Editing a minibinder against a putative pre-16S rRNA nuclease

A helical isoleucine stood out on the target, a putative pre-16S rRNA nuclease from Actinomycetes, because both helices of the 68-residue starting minibinder converged on it. All structures and binding outcomes here were computed, and none was measured.

Target sequence: MNKGRKLGLDFGSTRIGVAICDPDGILATPFSTLPSGPGLLDEISSICKSEEIVAIVVGLPRSLSGEISHAANLVNDFKAQLTAHLPDLPILTFDERFTTTLANQALRASGRSAKEGRAVIDQIAAVNILQSYLDANG

Starting binder: DAERIRIIERGVERFKRFLFDYVVDVARDEDSDPAERAAAVEIERASVEQVERKAAKFYALVEEEERQ

Structure prediction before any mutation:
């Protein structure tokens, strides 16, 4: 079902960008940035409970050639940890090659100048992941 | 369904505020350069256009449902 609030995650080794959508599954918006250290899975679980989340969508970084990168392996490991920690909650991946939002196009066009050092960029990336998922599955 | 519309309206307002604050924070940061400042403005512009388009489609959908 597309109904219900979902979380979108932009996984990184240092920080995780978090986005959330409305109960109708229409609009993704920024939620927070979380450190990737100890307690991350518990914090995600707490958010899922308090916001009544029905699914988590994690961005999966892949090259246009489809090669599995080190980053993609880290995401798959993270997904496995989330699944073990939250066994009753669907944990989905969304191929980042298919993020086609205007915001994502602008983010990609900015290159390194926008991504470095700002937690806000992680949240915008998470919004683009979640919004693309909602658009594709709505 | 005024409630559903209000939820989306609040989301749009919060996202726009978030983007505005981002652009202001970059502009005030002594370590930012013109390229980062231009990128922030473009990210804001594109994100606002996206969120307004998505909200407008939803408002139209709710209006159509109410006519049924």
């Amino acid at each position: 079902m597309n109904k219900g609030r979902k979380l979108g995650l932009d996984f990184g080794s240092t920080r995780i960008g978090v986005a959330i959508c409305d109960p109708d599954g229409i609009l993704a918006t920024p939620f927070s940035t979380l450190p990737s250290g100890p307690g991350l899975l518990d914090e995600i679980s707490s958010i899922c409970k308090s916001e009544e989340i029905v699914a988590i969508v994690v961005g999966l970084p892949r090259s246009l050639s489809g090669e599995i990168s080190h980053a993609a392996n880290l995401v798959n490991d993270f997904k496995a940890q989330l699944t073990a920690h939250l066994p009753d909650l669907p944990i989905l991946t969304f191929d980042e090659r298919f993020t086609t939002t205007l915001a994502n196009q602008a983010l990609r066009a900015s290159g390194r100048s926008a991504k470095e050092g700002r937690a806000v960029i992680d949240q915008i990336a998470a919004v683009n992941i979640l919004q693309s998922y909602l658009d594709a599955n709505g | 369904d005024a409630e559903r519309i209000r939820i989306i309206e609040r989301g749009v307002e919060r996202f726009k505020r978030f983007l505005f604050d981002y652009v202001v924070d970059v502009a005030r940061d002594e370590d930012s350069d013109p390229a980062e400042r231009a990128a922030a403005v473009e990210i804001e512009r594109a994100s606002v256009e996206q969120v307004e388009r998505k909200a407008a489609k939803f408002y139209a959908l709710v209006e159509e449902e109410e006519r049924q």

Trial 1 made Ile7Leu in the binder's first helix, where isoleucine grazed target Asp22 and Pro23. The edit left the predicted interaction undisturbed. Leucine settled against Pro23, apparently too small a change to matter, and was not kept.

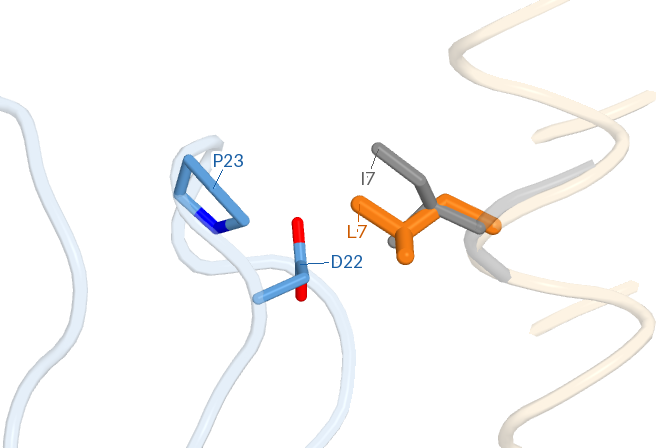
Ile7Leu with target Asp22 and Pro23, showing the old side chain in gray, the new one in orange and target residues in blue. Only one of the repeated predictions is pictured each time, with dashes for its possible hydrogen bonds; a bond that most other predictions lack is treated as absent in the text.

Trial 2 combined Ala35Ile/Gln50Val/Arg53Asn/Lys54Phe in the second helix. Ala35 and Arg53 brushed target Ser113 and Leu102, respectively. Gln50 hydrogen-bonded to target Thr101 and the backbone of Leu102 and Ala103, while Lys54 lay against target Ile26, Leu27 and Gln131 and formed a salt bridge with Asp135. When these edits were introduced, the modelled complex was far weaker, and they were dropped. No reliable binding pose emerged. Removing Gln50's hydrogen-bonding amide may have contributed, but no edit was isolated.

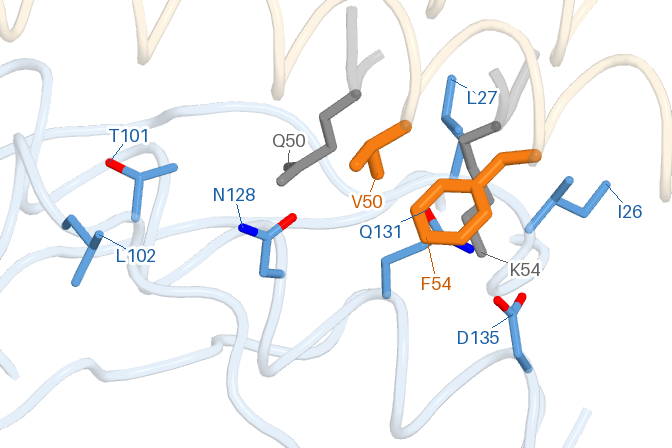
Lys54Phe and Gln50Val with target Ile26, Leu27, Thr101, Leu102, Gln131 and Asp135.

Trial 3 made Glu36Met in the second helix, where glutamate formed a salt bridge with target Arg118. The prediction flagged it as probably much looser than the starting design, which stayed. Methionine found no stable partner and the binder shifted, separating its Val26 and Asp29 from target Arg118 and its Tyr22 from target Ile124. A negative charge near this basic stretch of the target may have helped orient the binder.

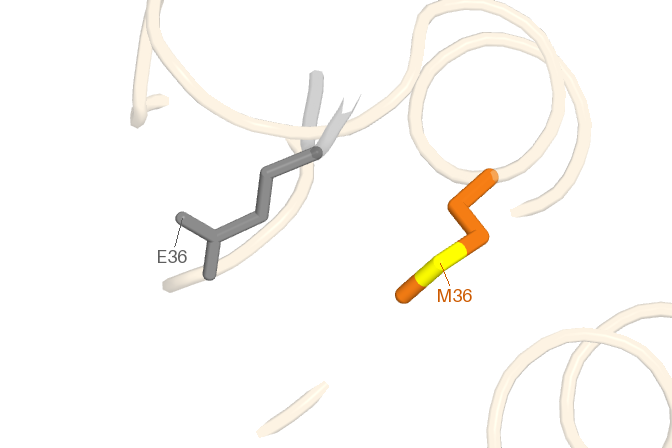
Glu36Met, with the old binder laid onto the new pose and no target residue near enough to draw.

Trial 4 made Lys54Val, replacing the lysine that crossed target Ile26, Leu27 and Gln131 to reach Asp135. The variant was predicted to bind more avidly than the starting design and became the best design so far. Valine kept the packing without the salt bridge. A compact nonpolar side chain probably suited this hydrophobic loop patch, avoiding the cost of immobilizing a flexible lysine and partly shielding it from water.

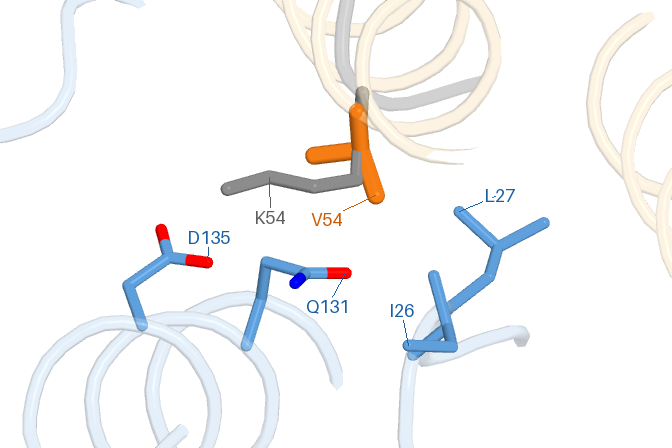
Lys54Val with target Ile26, Leu27, Gln131 and Asp135.

Trial 5 combined Ile8Phe/Phe18Leu/Leu19Glu/Val51Ile. In the first helix, Ile8 rested on target Asp22, Ile26 and Leu27, Phe18 covered target Pro30, Val120, Gln123 and Ile124, and Leu19 grazed that same isoleucine. In the second, Val51 met target Leu27. Computed affinity was far lower than for the best design so far, and the set was discarded. Phe8 lost target Ile26, Leu18 lost target Gln123, Ile51 only skimmed target Leu27, and Glu19 pressed on target Ile124. A charge against a hydrophobic surface was one plausible cause, and thinner packing another.

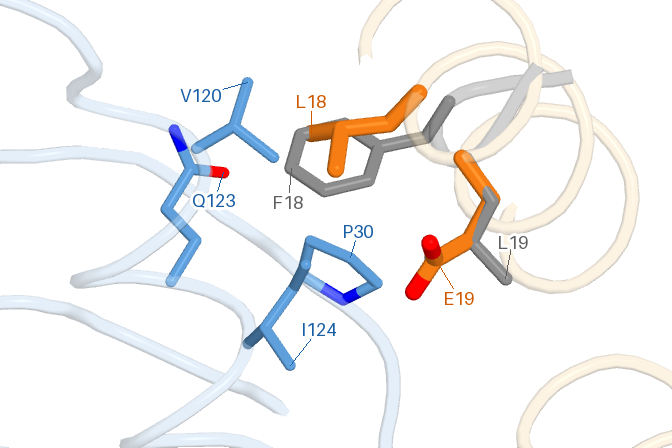
Phe18Leu and Leu19Glu with target Pro30, Val120, Gln123 and Ile124.

Trial 6 made Glu36Asp, shortening a glutamate that now lay along target Ser113, Ala114 and Lys115 and paired with Arg118. Predicted affinity stayed about the same, and glutamate was retained. Aspartate only grazed Ser113, and the bridges from binder positions 36 and 29 to target Arg118 disappeared. This suggested that an acidic residue here mattered more than a particular salt bridge.

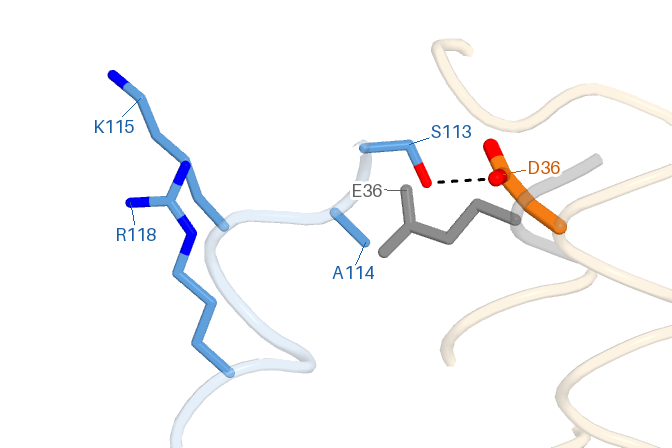
Glu36Asp with target Ser113, Ala114, Lys115 and Arg118.

Trial 7 made Ala39Asn in the second helix, where alanine sat against target Ser110. The modelled interaction was essentially undisturbed by the edit, which was not adopted. Asparagine met the same serine, its amide apparently adding nothing useful.

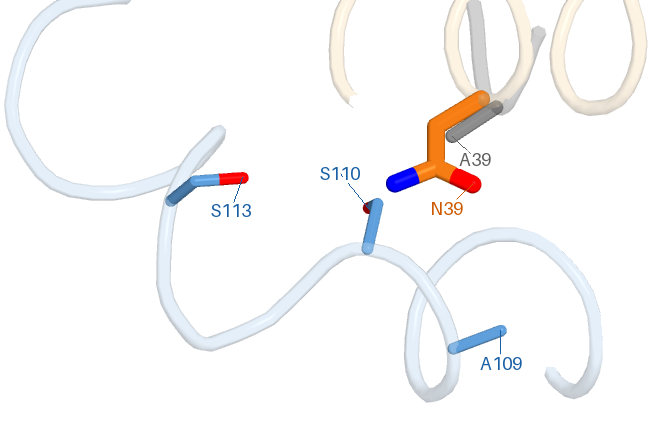
Ala39Asn with target Ala109, Ser110 and Ser113.

Trial 8 made Asp31Glu in the binder's connecting loop, where aspartate brushed target Lys115. With glutamate introduced, the predicted complex was about as tight, and aspartate stayed. The longer acid held no lasting contact, perhaps remaining in solvent.

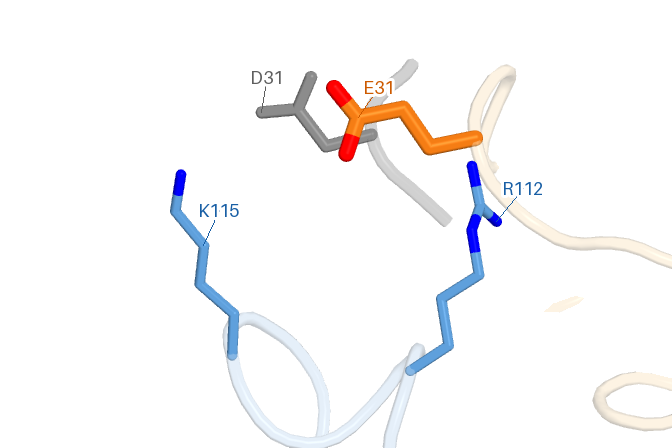
Asp31Glu with target Arg112 and Lys115.

Trial 9 made Val12Ala in the first helix, where valine just reached target Leu27. It was flagged as probably indistinguishable in predicted binding from the best design so far and was set aside. Alanine made the same glancing contact, so valine's extra bulk seemed to contribute little.

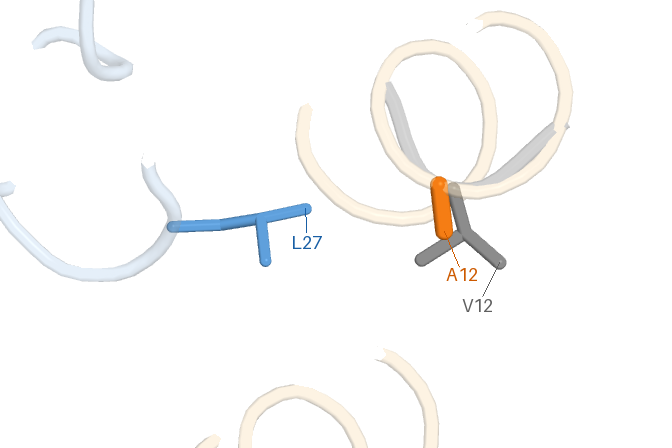
Val12Ala with target Leu27.

Trial 10 combined Arg4Glu/Phe15Met/Ala35Leu/Glu36Arg. In the first helix, Arg4 formed a salt bridge with target Asp24, and Phe15 nestled against target Thr29, Pro30 and Val127. Ala35 grazed target Ser113, and Glu36 paired with target Arg118. The variant was expected to bind far less avidly than the best design so far and was rejected. It could not be placed reliably on the target. Both charge reversals could have turned attraction into repulsion, and losing the aromatic ring may also have hurt.

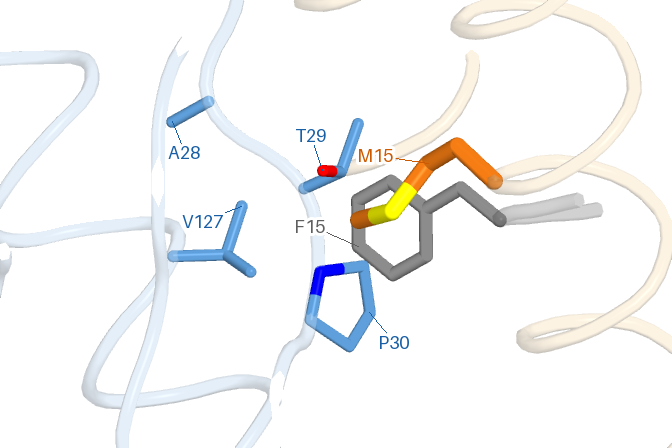
Phe15Met with target Ala28, Thr29, Pro30 and Val127.

Trial 11 combined Tyr22Lys/Asp31Glu/Glu49Asp/Phe58Asp. Tyr22, in the first helix, covered target Val120, Ile121 and Ile124, and Phe58, in the second, leaned on target Ile26. Asp31 and Glu49 skimmed target Lys115 and Leu102, respectively. Against the best design so far, computed affinity was much lower, and nothing was kept. No trustworthy pose was found. Since Asp31Glu alone had been neutral, the likeliest cause was replacing aromatic rings with charges opposite hydrophobic residues.

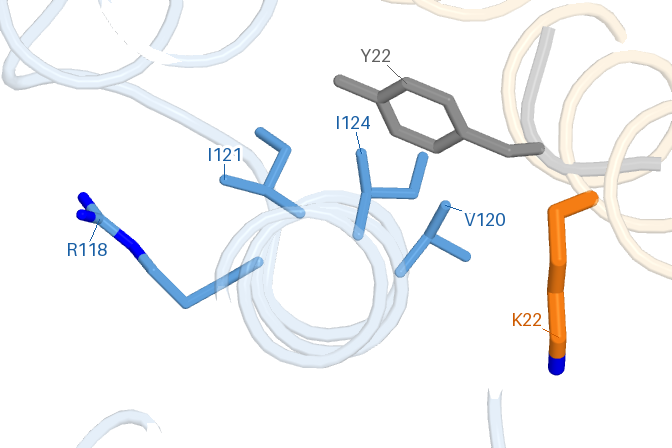
Tyr22Lys with target Arg118, Val120, Ile121 and Ile124.

Trial 12 combined Ile7Val/Ala39Arg/Gln50Asn/Phe58Leu. Ile7 grazed target Asp22 and Pro23, Ala39 met target Ser110, Gln50 hydrogen-bonded to target Thr101, and Phe58 touched target Ile26. Predicted affinity went down, and the edits were dropped. Val7 still brushed target Asp22, Arg39 added target Ala109, and Leu58 kept target Ile26. Asn50 lost the hydrogen bond and only grazed target Gln131, while binder Phe15 left target Thr29. These losses may have outweighed the added contact.

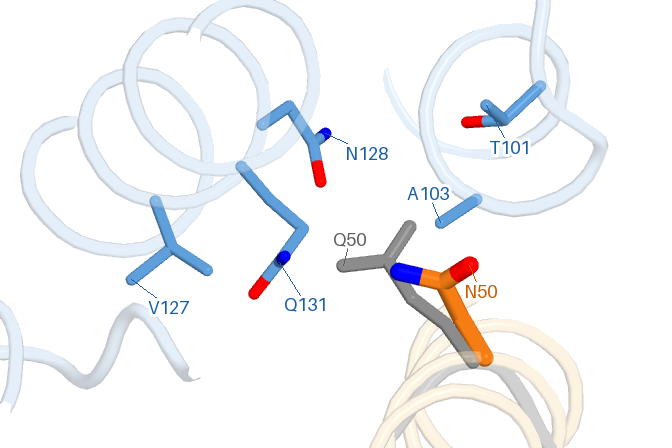
Gln50Asn with target Thr101, Ala103, Val127, Asn128 and Gln131.

Trial 13 combined Tyr22Phe/Ser47Phe/Gln50Arg/Val51Ala. Tyr22 covered target Val120, Ile121 and Ile124, while Ser47, in the second helix, scarcely reached target Ala103 and Ile124. Gln50 hydrogen-bonded to target Thr101, and Val51 rested on target Leu27. Together the edits reinforced the predicted interaction, and all were carried into the new best design so far.

Phe22 preserved the tyrosine's packing, and Phe47 spread across target Ala103, Ile124, Val127 and Asn128. Arg50 hydrogen-bonded to target Asn128 and lay against Gln131, while binder Ala51 and Val54 eased away from target Leu27. Filling space between the target's helices may have helped, as may removing the tyrosine hydroxyl beside a nonpolar patch, but no single edit could be credited.

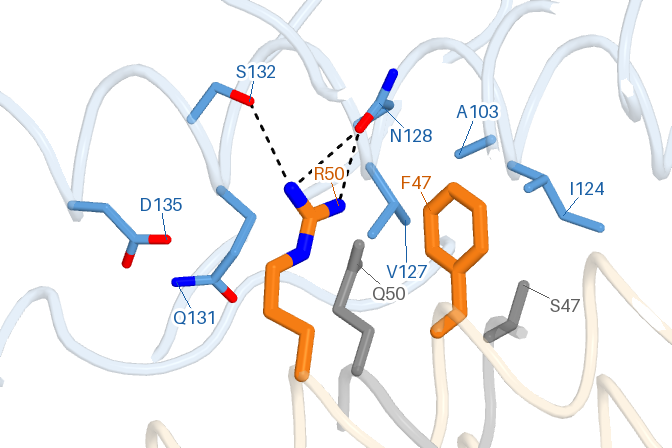
Gln50Arg and Ser47Phe with target Ala103, Ile124, Val127, Asn128 and Gln131.

Trial 14 made Phe18Trp, enlarging the ring on target Pro30, Val120, Gln123 and Ile124. When it was introduced, the modelled complex was about as strong, and phenylalanine stayed. Tryptophan touched the same residues, although binder Leu19 lost target Ile124. The site seemed to accept a larger aromatic without rewarding it.

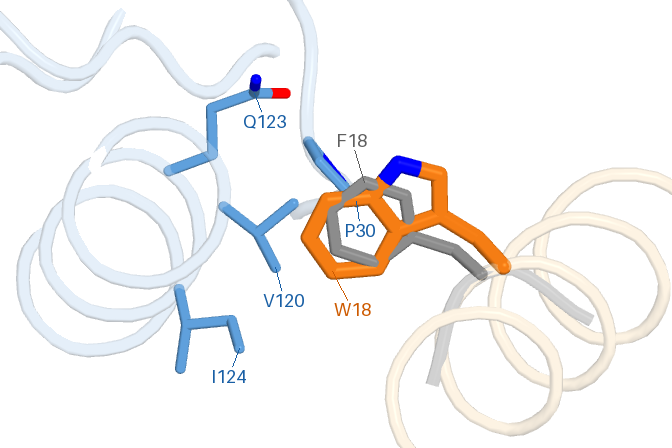
Phe18Trp with target Pro30, Val120, Gln123 and Ile124.

Trial 15 repeated Asp31Glu, now that Asp31 made a backbone hydrogen bond to target Lys115. The prediction flagged it as probably level with the best design so far, and it was not kept. Glutamate again had no stable contact, suggesting that this bond counted for little.

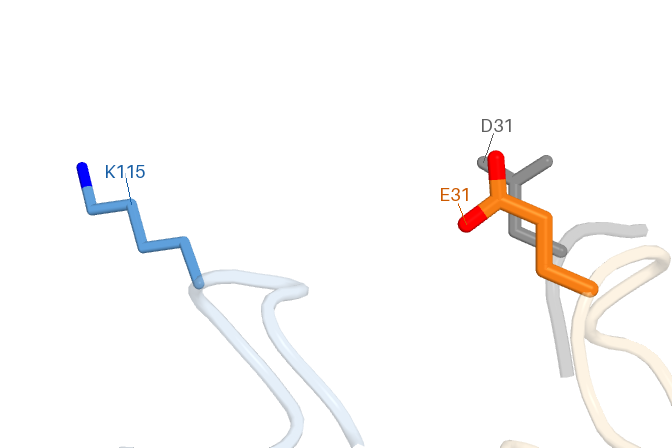
Asp31Glu with target Lys115.

Trial 16 repeated Glu36Asp, with glutamate now only brushing target Ser110. The variant was expected to bind about as well as the best design so far and was left aside. Aspartate hydrogen-bonded to target Ser113, and binder Glu42 and Phe47 picked up target Ala106 and Leu107, respectively. The conserved charge fitted the unchanged outcome better than these added contacts did.

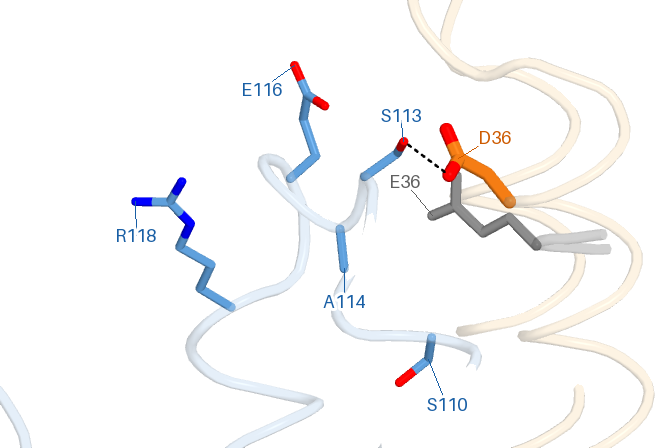
Glu36Asp with target Ser110, Ser113, Ala114, Glu116 and Arg118.

Trial 17 combined Glu36Asp/Phe47Asn/Arg50Gln/Glu63Ala in the second helix. Glu36 grazed target Ser110, Phe47 covered target Ala103, Ile124, Val127 and Asn128, Arg50 engaged target Asn128 and Gln131, and Glu63 had no regular partner. Computed affinity was similar to that of the best design so far, which was retained. Asp36 met target Leu107, Asn47 made only glancing contacts, Gln50 kept target Gln131 without the hydrogen bond, and Ala63 stayed free. Binder Ile43 gained target Asn104 and binder Val54 regained target Leu27, perhaps compensating. The contacts did not fully explain the result, but neither Phe47 nor Arg50 appeared indispensable.

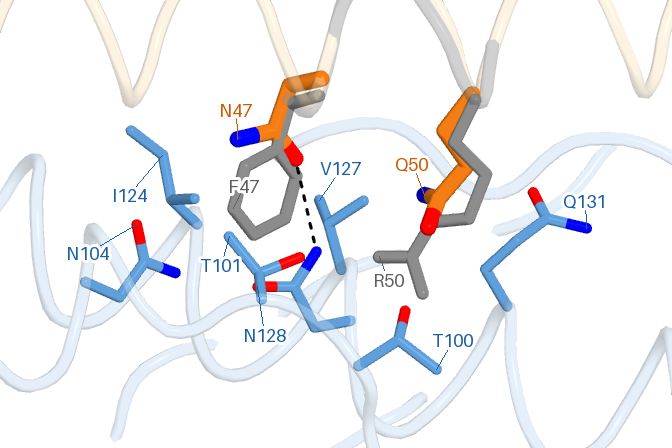
Arg50Gln and Phe47Asn with target Thr101, Asn104, Ile124, Val127, Asn128 and Gln131.

Trial 18 made Leu19His, where leucine now sat against target Ile124. Predicted affinity fell sharply, and leucine stayed. Histidine held no steady contact, binder Phe22 also lost Ile124, and binder Phe58 left target Asp24. A polar ring probably disrupted the hydrophobic cluster around Ile124, at a cost that a new hydrogen bond from binder Arg14 to target Thr29 could not repay.

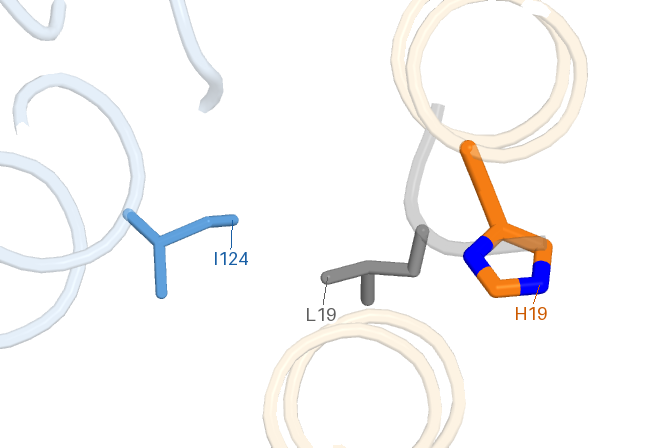
Leu19His with target Ile124.

The overall best design came from trial 13 and carried Tyr22Phe/Ser47Phe/Gln50Arg/Val51Ala/Lys54Val. It was predicted to bind better than the start, with a confidently modelled interface.

Final binder: DAERIRIIERGVERFKRFLFDFVVDVARDEDSDPAERAAAVEIERAFVERAERVAAKFYALVEEEERQ

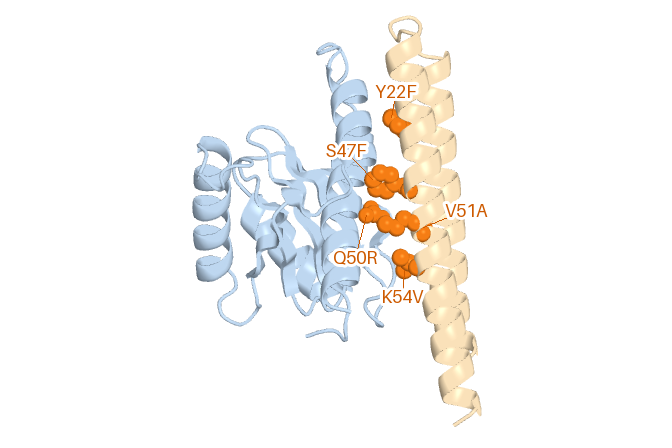
The whole final complex, with the target pale blue, the binder pale orange and side chains that differ from the start as orange spheres.

The predictions favored a hydrophobic cluster around target Ile124 and nearby Pro30, Val120 and Val127, supplied by binder Phe15, aromatic rings at 18 and 22, Leu19 and Ile43. Phe47 and Arg50 extended this interface, although Asn47 and Gln50 were tolerated together alongside other edits. At target Ile26 and Leu27, the favored design used nonpolar Ile8, Val54 and Phe58, with compact valine at 54 the only gain traced to a single edit. At the edges it kept Arg4 opposite target Asp24 and an acid at 36, where either length served, while the single edits at binder positions 7, 12, 31 and 39 made little difference. The predictions argued most directly against histidine at 19 and methionine at 36. Combined edits also cautioned against charges at 19, 22 or 58 and against reversing the charges at 4 and 36.